Side chains at the interface of a minibinder for a DUF7053 protein

The starting design is an 81-residue minibinder with four helices, which sits against a helix and several nearby loops of a DUF7053 domain-containing protein from Diaporthe. Every structure and outcome here is a prediction, with no binding measurement behind it.

Target: MPSEATITTTLATGVKEEAVIASLHNHEVYIKVTCPHLIDYKKISGEPAVGQSCVYEVTDKRPIGQTTFRLTLVNQPKGIDATVDGKSPTGSIHIESKWSVTSGRIEESIAIDSNAIMKRMIKGSVEKSHPEHHQSFVQAAQA

Starting binder: GNNEFKIYAKMLKLIYKVDDDDDEDDEEVVKEFFKLFLKFLEIAEKGDSEVANYFLYILFGFPPDKDIDIDDLKKIAKKFL

Predicted starting complex, target first:
Amino acid sequence: MPSEATITTTLATGVKEEAVIASLHNHEVYIKVTCPHLIDYKKISGEPAVGQSCVYEVTDKRPIGQTTFRLTLVNQPKGIDATVDGKSPTGSIHIESKWSVTSGRIEESIAIDSNAIMKRMIKGSVEKSHPEHHQSFVQAAQA
Amino acid sequence: GNNEFKIYAKMLKLIYKVDDDDDEDDEEVVKEFFKLFLKFLEIAEKGDSEVANYFLYILFGFPPDKDIDIDDLKKIAKKFL
């Protein structure tokens, strides 16, 4: 059974929803915000347009070596859908994220499909770290 | 250390018990894993942090960083005791 997490951030007065959505639709911003140890990424397929699948291969820095995972982004009218397909030394990880920017809020809904131990660990990590990601998208929207 | 290695080996065995596509009623295995994980983190805090980071990478495929530190990992683990 997949683990689920929902992270919600209330937008401060004066922050435009359209600007936050635009920052989410900027895939370079999305990748840099959500992958703080990014080495490099490359587009494998697709063009960024609402409803269109755009696939990236993302390489992330580790203490020893590096790892590469598949990120699929689909811009939505009021947000973005993201899918991560990756591997850890202990198994495959599949994460689906749905972002919505409406009613003065950013809402990130996350479904984690991995083994029972990794589900719990990833959920805890997401709940701790992702509020800061929301602030980074707001900051990018105001630049 | 030798104790970190023994704990790591036990943790890995527990992960492989839950990685057979049957995720029903894994609660006892999960609880045992997180008890061992807390012991591992306490030993890792006292030892060489590079070694601890290497074991965390092997185990989970991610390093501790500014967003998630050892204290955060302890808090996550305690939820399942």

The target's helix presents a hydrophobic strip of I117, M118 and M121, covered by the binder's I15, V18, F33, F34, F37, F60 and I76. Along the same helix, the binder's V30 and F80 meet the target's R120, while I68 and D72 meet its K128. Binder helix 3 and the loop after it reach the target's loop residues R62, P63, I64 and T90. Each variant is made from the best design so far and compared with it, and changes always name binder residues.

The first variant is D23I+V30Y+I76W. Loop residue D23 has no regular contact with the target, V30 in helix 2 rests on the target's R120, and I76 in helix 4 lies over its M121 and G124. Predicted binding is far weaker, and the model cannot place the binder reliably. Two larger rings may crowd the target's helix, but the three changes cannot be separated.

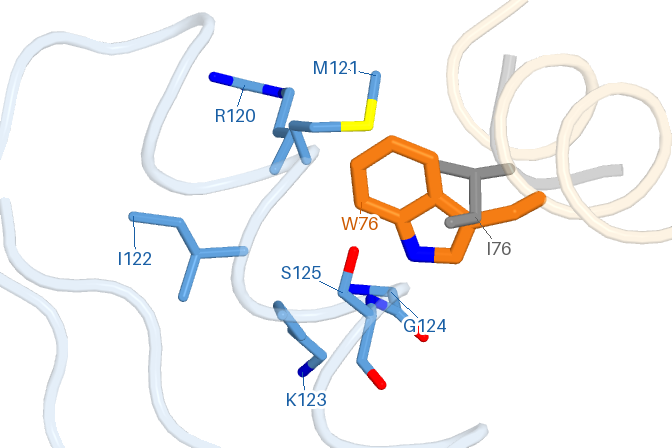
I76W near the target's R120 to S125, with the variant laid onto the earlier pose, the old side chain gray, the new one orange and target residues blue. Only one of the repeated predictions is pictured each time, with dashes for its possible hydrogen bonds; the description keeps to bonds found in a majority of the models.

F37Y adds a hydroxyl to a helix 2 ring that touches the target's M121. The variant is less likely to bind, by the model. Y37 still meets M121, but elsewhere the backbone hydrogen bond from binder L59 to target T90 disappears. A polar group probably fits poorly in these hydrophobic surroundings.

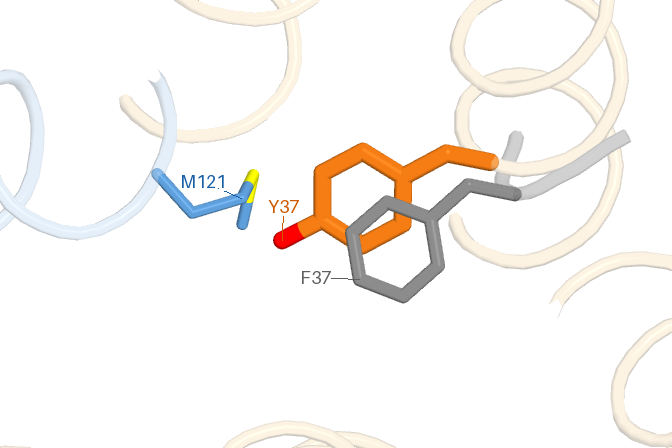
F37Y beside the target's M121.

P63I replaces the proline in the binder's loop after helix 3, which lies against the target's R62 and P63. The result is a large predicted gain, and P63I is carried forward. The contacts do not explain it: I63 has no lasting contact with the target, and the salt bridge from binder E27 to target R120 is lost. Proline restricts the backbone, so removing it may let the loop settle more favorably.

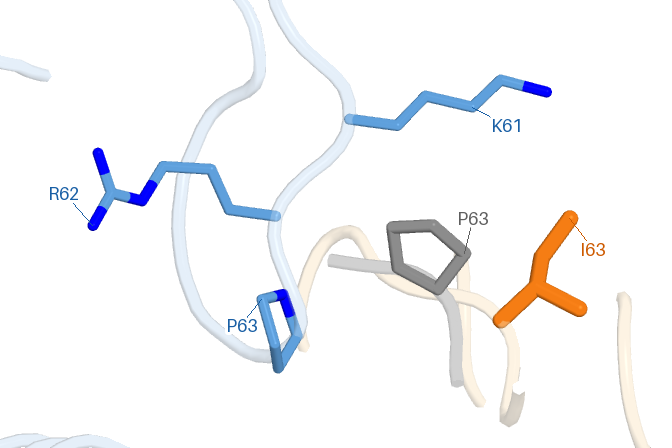
P63I near the target's K61, R62 and P63.

Next comes I15A+L59E+L73F. I15 in helix 1 contacts the target's T90 and I117, L59 in helix 3 grazes T90, and L73 in helix 4 grazes M121. The predicted loss is large, leaving no trustworthy placement. Alanine removes hydrophobic surface, glutamate brings charge near the strip, and phenylalanine needs more room. Any of these could be responsible.

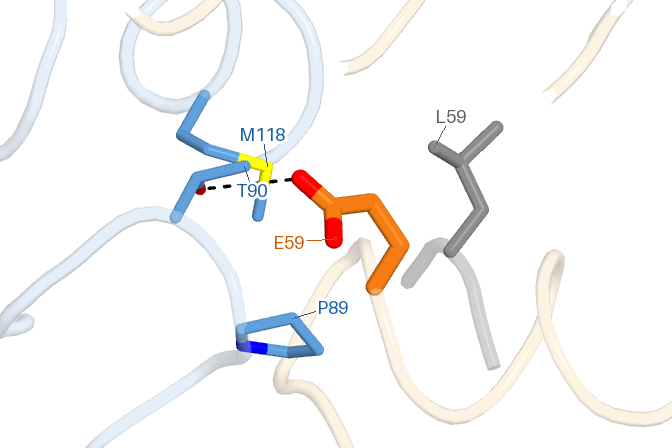
L59E near the target's P89, T90 and M118.

In V18M+F62L+I68V, the old V18 touches the target's N115, A116 and I117, F62 brushes its R62, and I68 rests on its S125 and K128. Predicted binding is weaker. L62 makes a backbone hydrogen bond to the target's R62 and reaches T67 and I93, but M18 loses N115, V68 loses K128, and binder I15 leaves T90. The interface seems to shift, and its new contacts apparently fail to compensate.

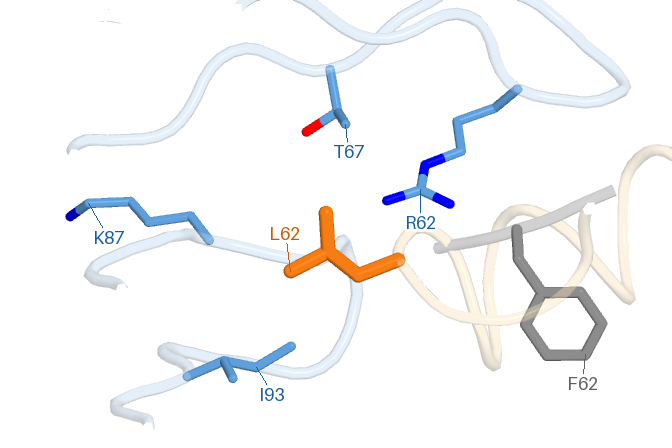
F62L with the target's R62, T67, K87 and I93, the old binder laid onto the new pose.

I15L moves the branch point of the side chain that meets the target's T90 and I117. The model finds this variant less likely to bind. Leucine touches the same two residues, so the contacts offer no explanation.

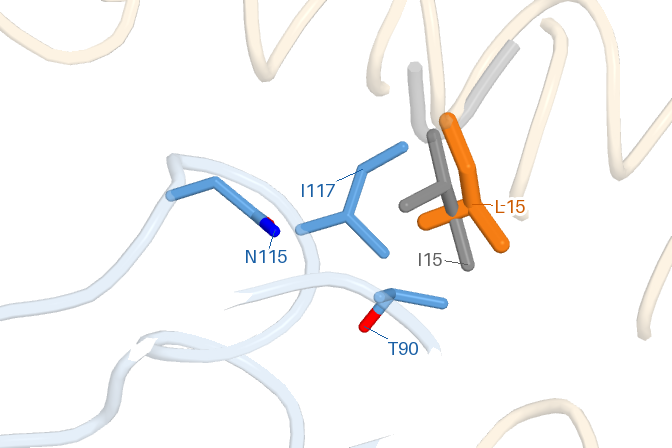
I15L beside the target's T90, N115 and I117.

D23P+I68Y+F80W alters D23, which is clear of the target, I68, on the target's S125 and K128, and F80, on its R120. This is a predicted loss. P23 stays clear, Y68 adds a hydrogen bond to the backbone of S125, and W80 extends to the target's K123. More contact does not guarantee a better design: the bigger rings may fit awkwardly, or proline may strain its loop.

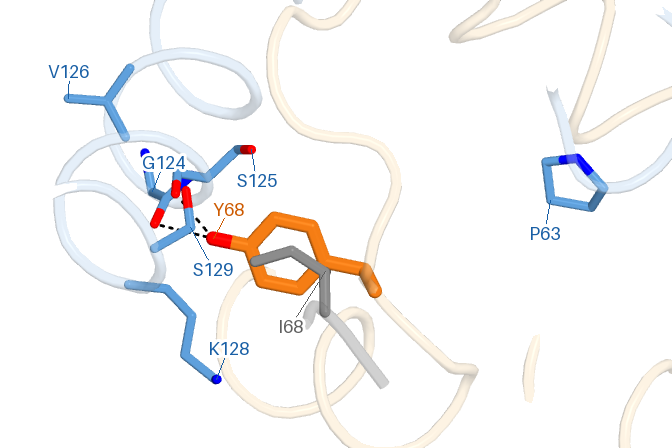
I68Y with the target's P63, G124, S125, V126, K128 and S129.

L59M+D67E+D72P involves L59, at the edge of the target's T90, D67, near the like charge of its E132, and D72, which forms a salt bridge with its K128. Predicted binding is much weaker, and the binder's position becomes uncertain. Proline is a plausible cause, since it removes the salt bridge and can disrupt helix 4, though it is not tested alone.

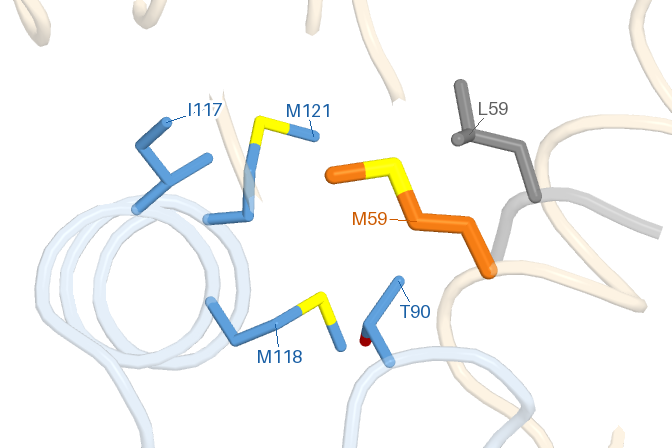
L59M near the target's T90, I117, M118 and M121.

F37L+I68V+F80N shrinks three side chains: F37 on the target's M121, I68 on its S125 and K128, and F80 on its R120. The variant is more likely to bind, by the model, and all three changes join P63I in the best design so far. L37 keeps M121, V68 keeps only S125, and N80 both touches R120 and hydrogen bonds to it. An amide is a natural partner for arginine, and leucine keeps position 37 nonpolar. Still, no single change can take the credit, and I68V was also part of an earlier predicted loss.

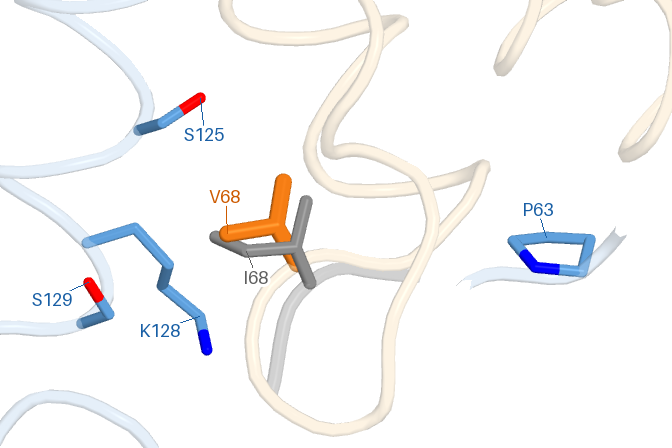
I68V with the target's P63, S125, K128 and S129.

In E28K+Y54F+L73I, E28 has no regular target partner, Y54 lies on the target's I64, and L73 just reaches its M121. Predicted binding is about the same, and the changes are not kept. K28 remains out of contact, F54 still covers I64, and I73 sits more fully against M121. The ring at position 54 seems to serve without its hydroxyl.

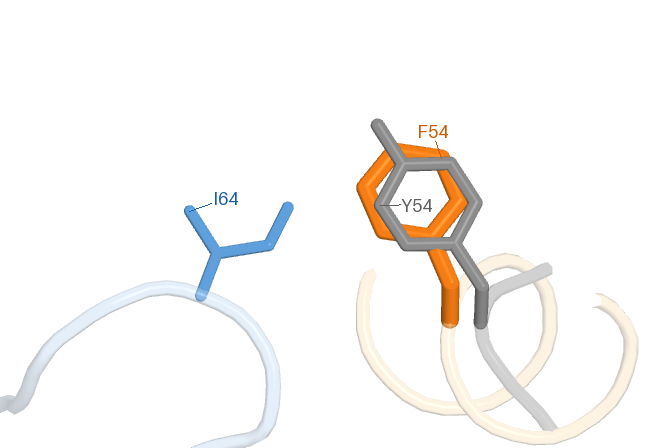
Y54F beside the target's I64.

L12M+D19S+F33Y changes L12, which skims the target's T90, D19, which skims T90 and N115, and F33, which contacts its I117. Predicted binding weakens. M12 meets T90 more fully, S19 only grazes N115, Y33 stays on I117, and binder L59 loses its hydrogen bond to T90. As with F37Y, a hydroxyl beside the hydrophobic strip may be unwelcome, although here it has company.

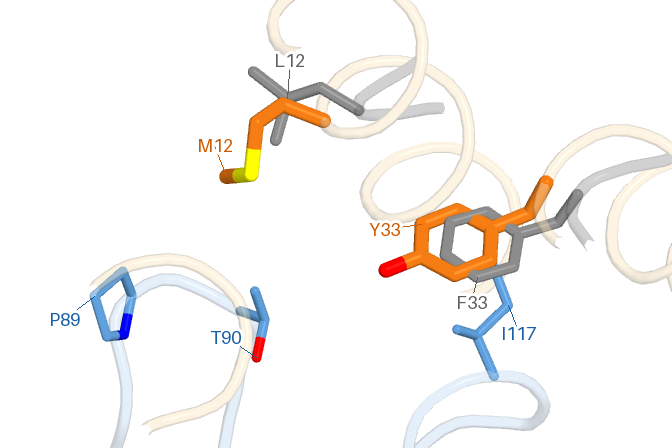
F33Y and L12M with the target's P89, T90 and I117.

I15L now returns in the current design, where I15 still touches the target's T90 and I117. Predicted binding is essentially unchanged, and isoleucine stays. L15 keeps both contacts, binder K79 gains a salt bridge to target E127, and the L59 hydrogen bond is lost, so that bond appears dispensable here. The effect of a conservative change can evidently depend on the rest of the design.

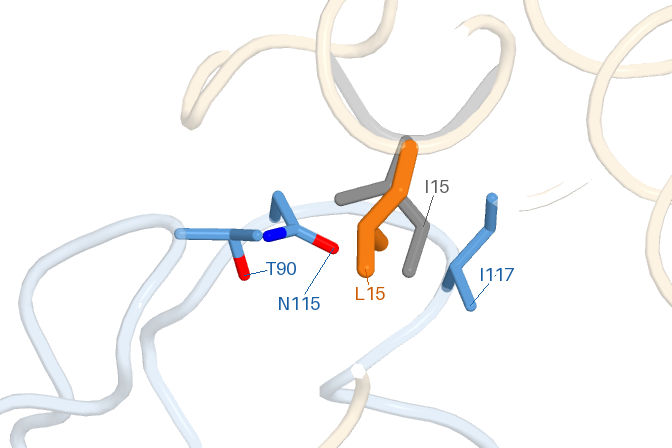
I15L in the current design, with the target's T90, N115 and I117.

V18Q+E27D+D72A replaces V18, on the target's N115 and I117, E27, now without a regular partner, and D72, paired with its K128. A large predicted loss follows. Q18 touches A116 and I117, while D27 and A72 make no lasting contact. The binder's D67 also loses a backbone hydrogen bond to K128, and V68 leaves S125. Binder D25 gains salt bridges to the target's K119 and R120, but these apparently cannot offset the release around K128 or a polar side chain beside I117.

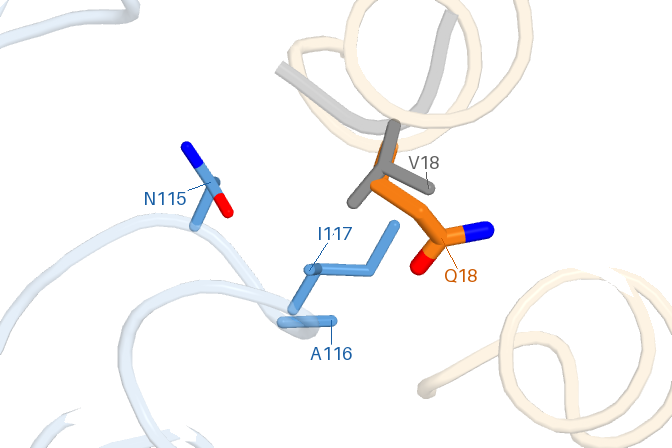
V18Q with the target's N115, A116 and I117.

In L12D+Y57R+F60L, L12 lightly touches the target's T90, Y57 lies on its R62 and P63, and F60 covers its M118 and M121. The model makes this variant far less likely to bind. D12 is out of contact, R57 moves to the target's I64, and L60 leaves both methionines, only brushing the target's R62 and P63. Losing two aromatic rings probably unseats helix 3, even though binder I63 now reaches M121.

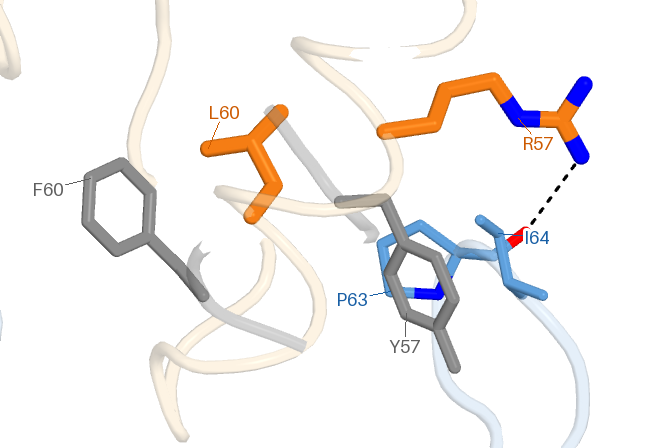
Y57R and F60L with the target's P63 and I64, the old binder laid onto the new pose.

F60L+F62G+D72Q takes F60 from the target's M118 and M121, F62 from light contact with its R62, M121 and S125, and D72 from its K128. The outcome is a predicted loss. L60 has no regular contact, G62 only skims the target's S88, I93 and M118, and Q72 touches K128 without a salt bridge. In both variants containing it, leucine at 60 fails to hold the methionines, which suggests that a ring suits them better.

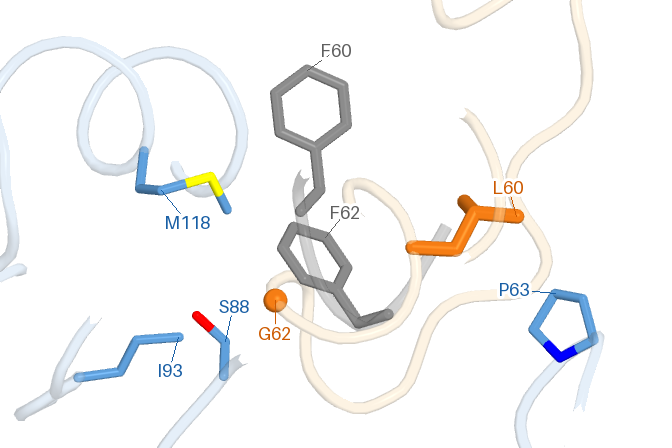
F60L and F62G with the target's P63, S88, I93 and M118, the old binder laid onto the new pose.

I15V+I58K+L73G changes I15, on the target's T90 and I117, I58, which brushes its P89 and T90, and L73, which brushes its M121. Predicted binding is weaker. V15 retains both partners, K58 only grazes P89, and G73 loses contact. So little changes at the interface that the cost may lie within the binder, where glycine could loosen helix 4.

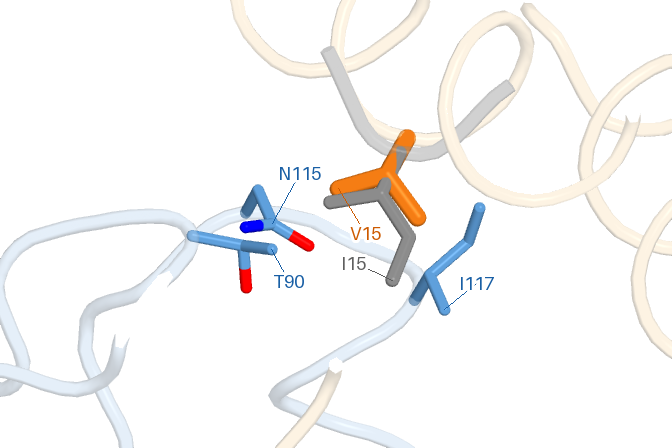
I15V beside the target's T90, N115 and I117.

The best design overall is F37L+P63I+I68V+F80N. It is far more likely to bind than the start, by the model, and its interface is predicted with confidence.

Final binder: GNNEFKIYAKMLKLIYKVDDDDDEDDEEVVKEFFKLLLKFLEIAEKGDSEVANYFLYILFGFIPDKDVDIDDLKKIAKKNL

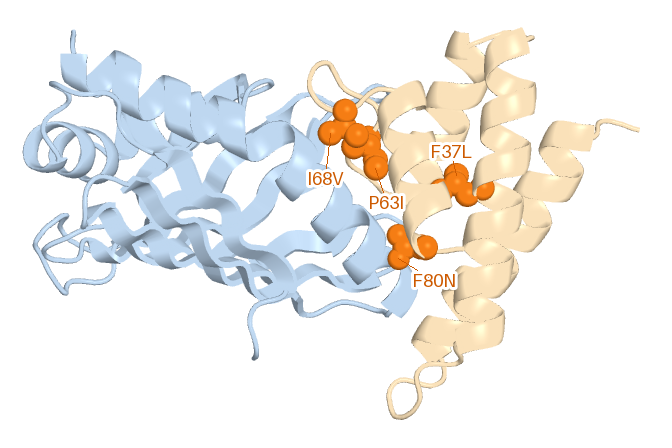
The final complex, with the target pale blue, the binder pale orange and the side chains that differ from the start as orange spheres.

For this target, the predictions favor nonpolar cover over I117, M118 and M121, supplied by the binder's I15, V18, F33, F34, L37, F60 and I76. They favor aromatic rings at binder positions 54 and 57 against the target's R62 to I64 loop, and polar partners for its basic residues, D72 for K128 and N80 for R120. In the binder's loop, isoleucine is preferred to proline at 63, and a small valine is accommodated at 68.

The predictions disfavor tyrosine at binder position 37. Less certainly, since these changes come in groups, they also disfavor other polar groups beside the hydrophobic strip, bulkier rings at 30, 68, 76 and 80, proline or glycine in helix 4, and giving up the F60 ring or the D72 charge.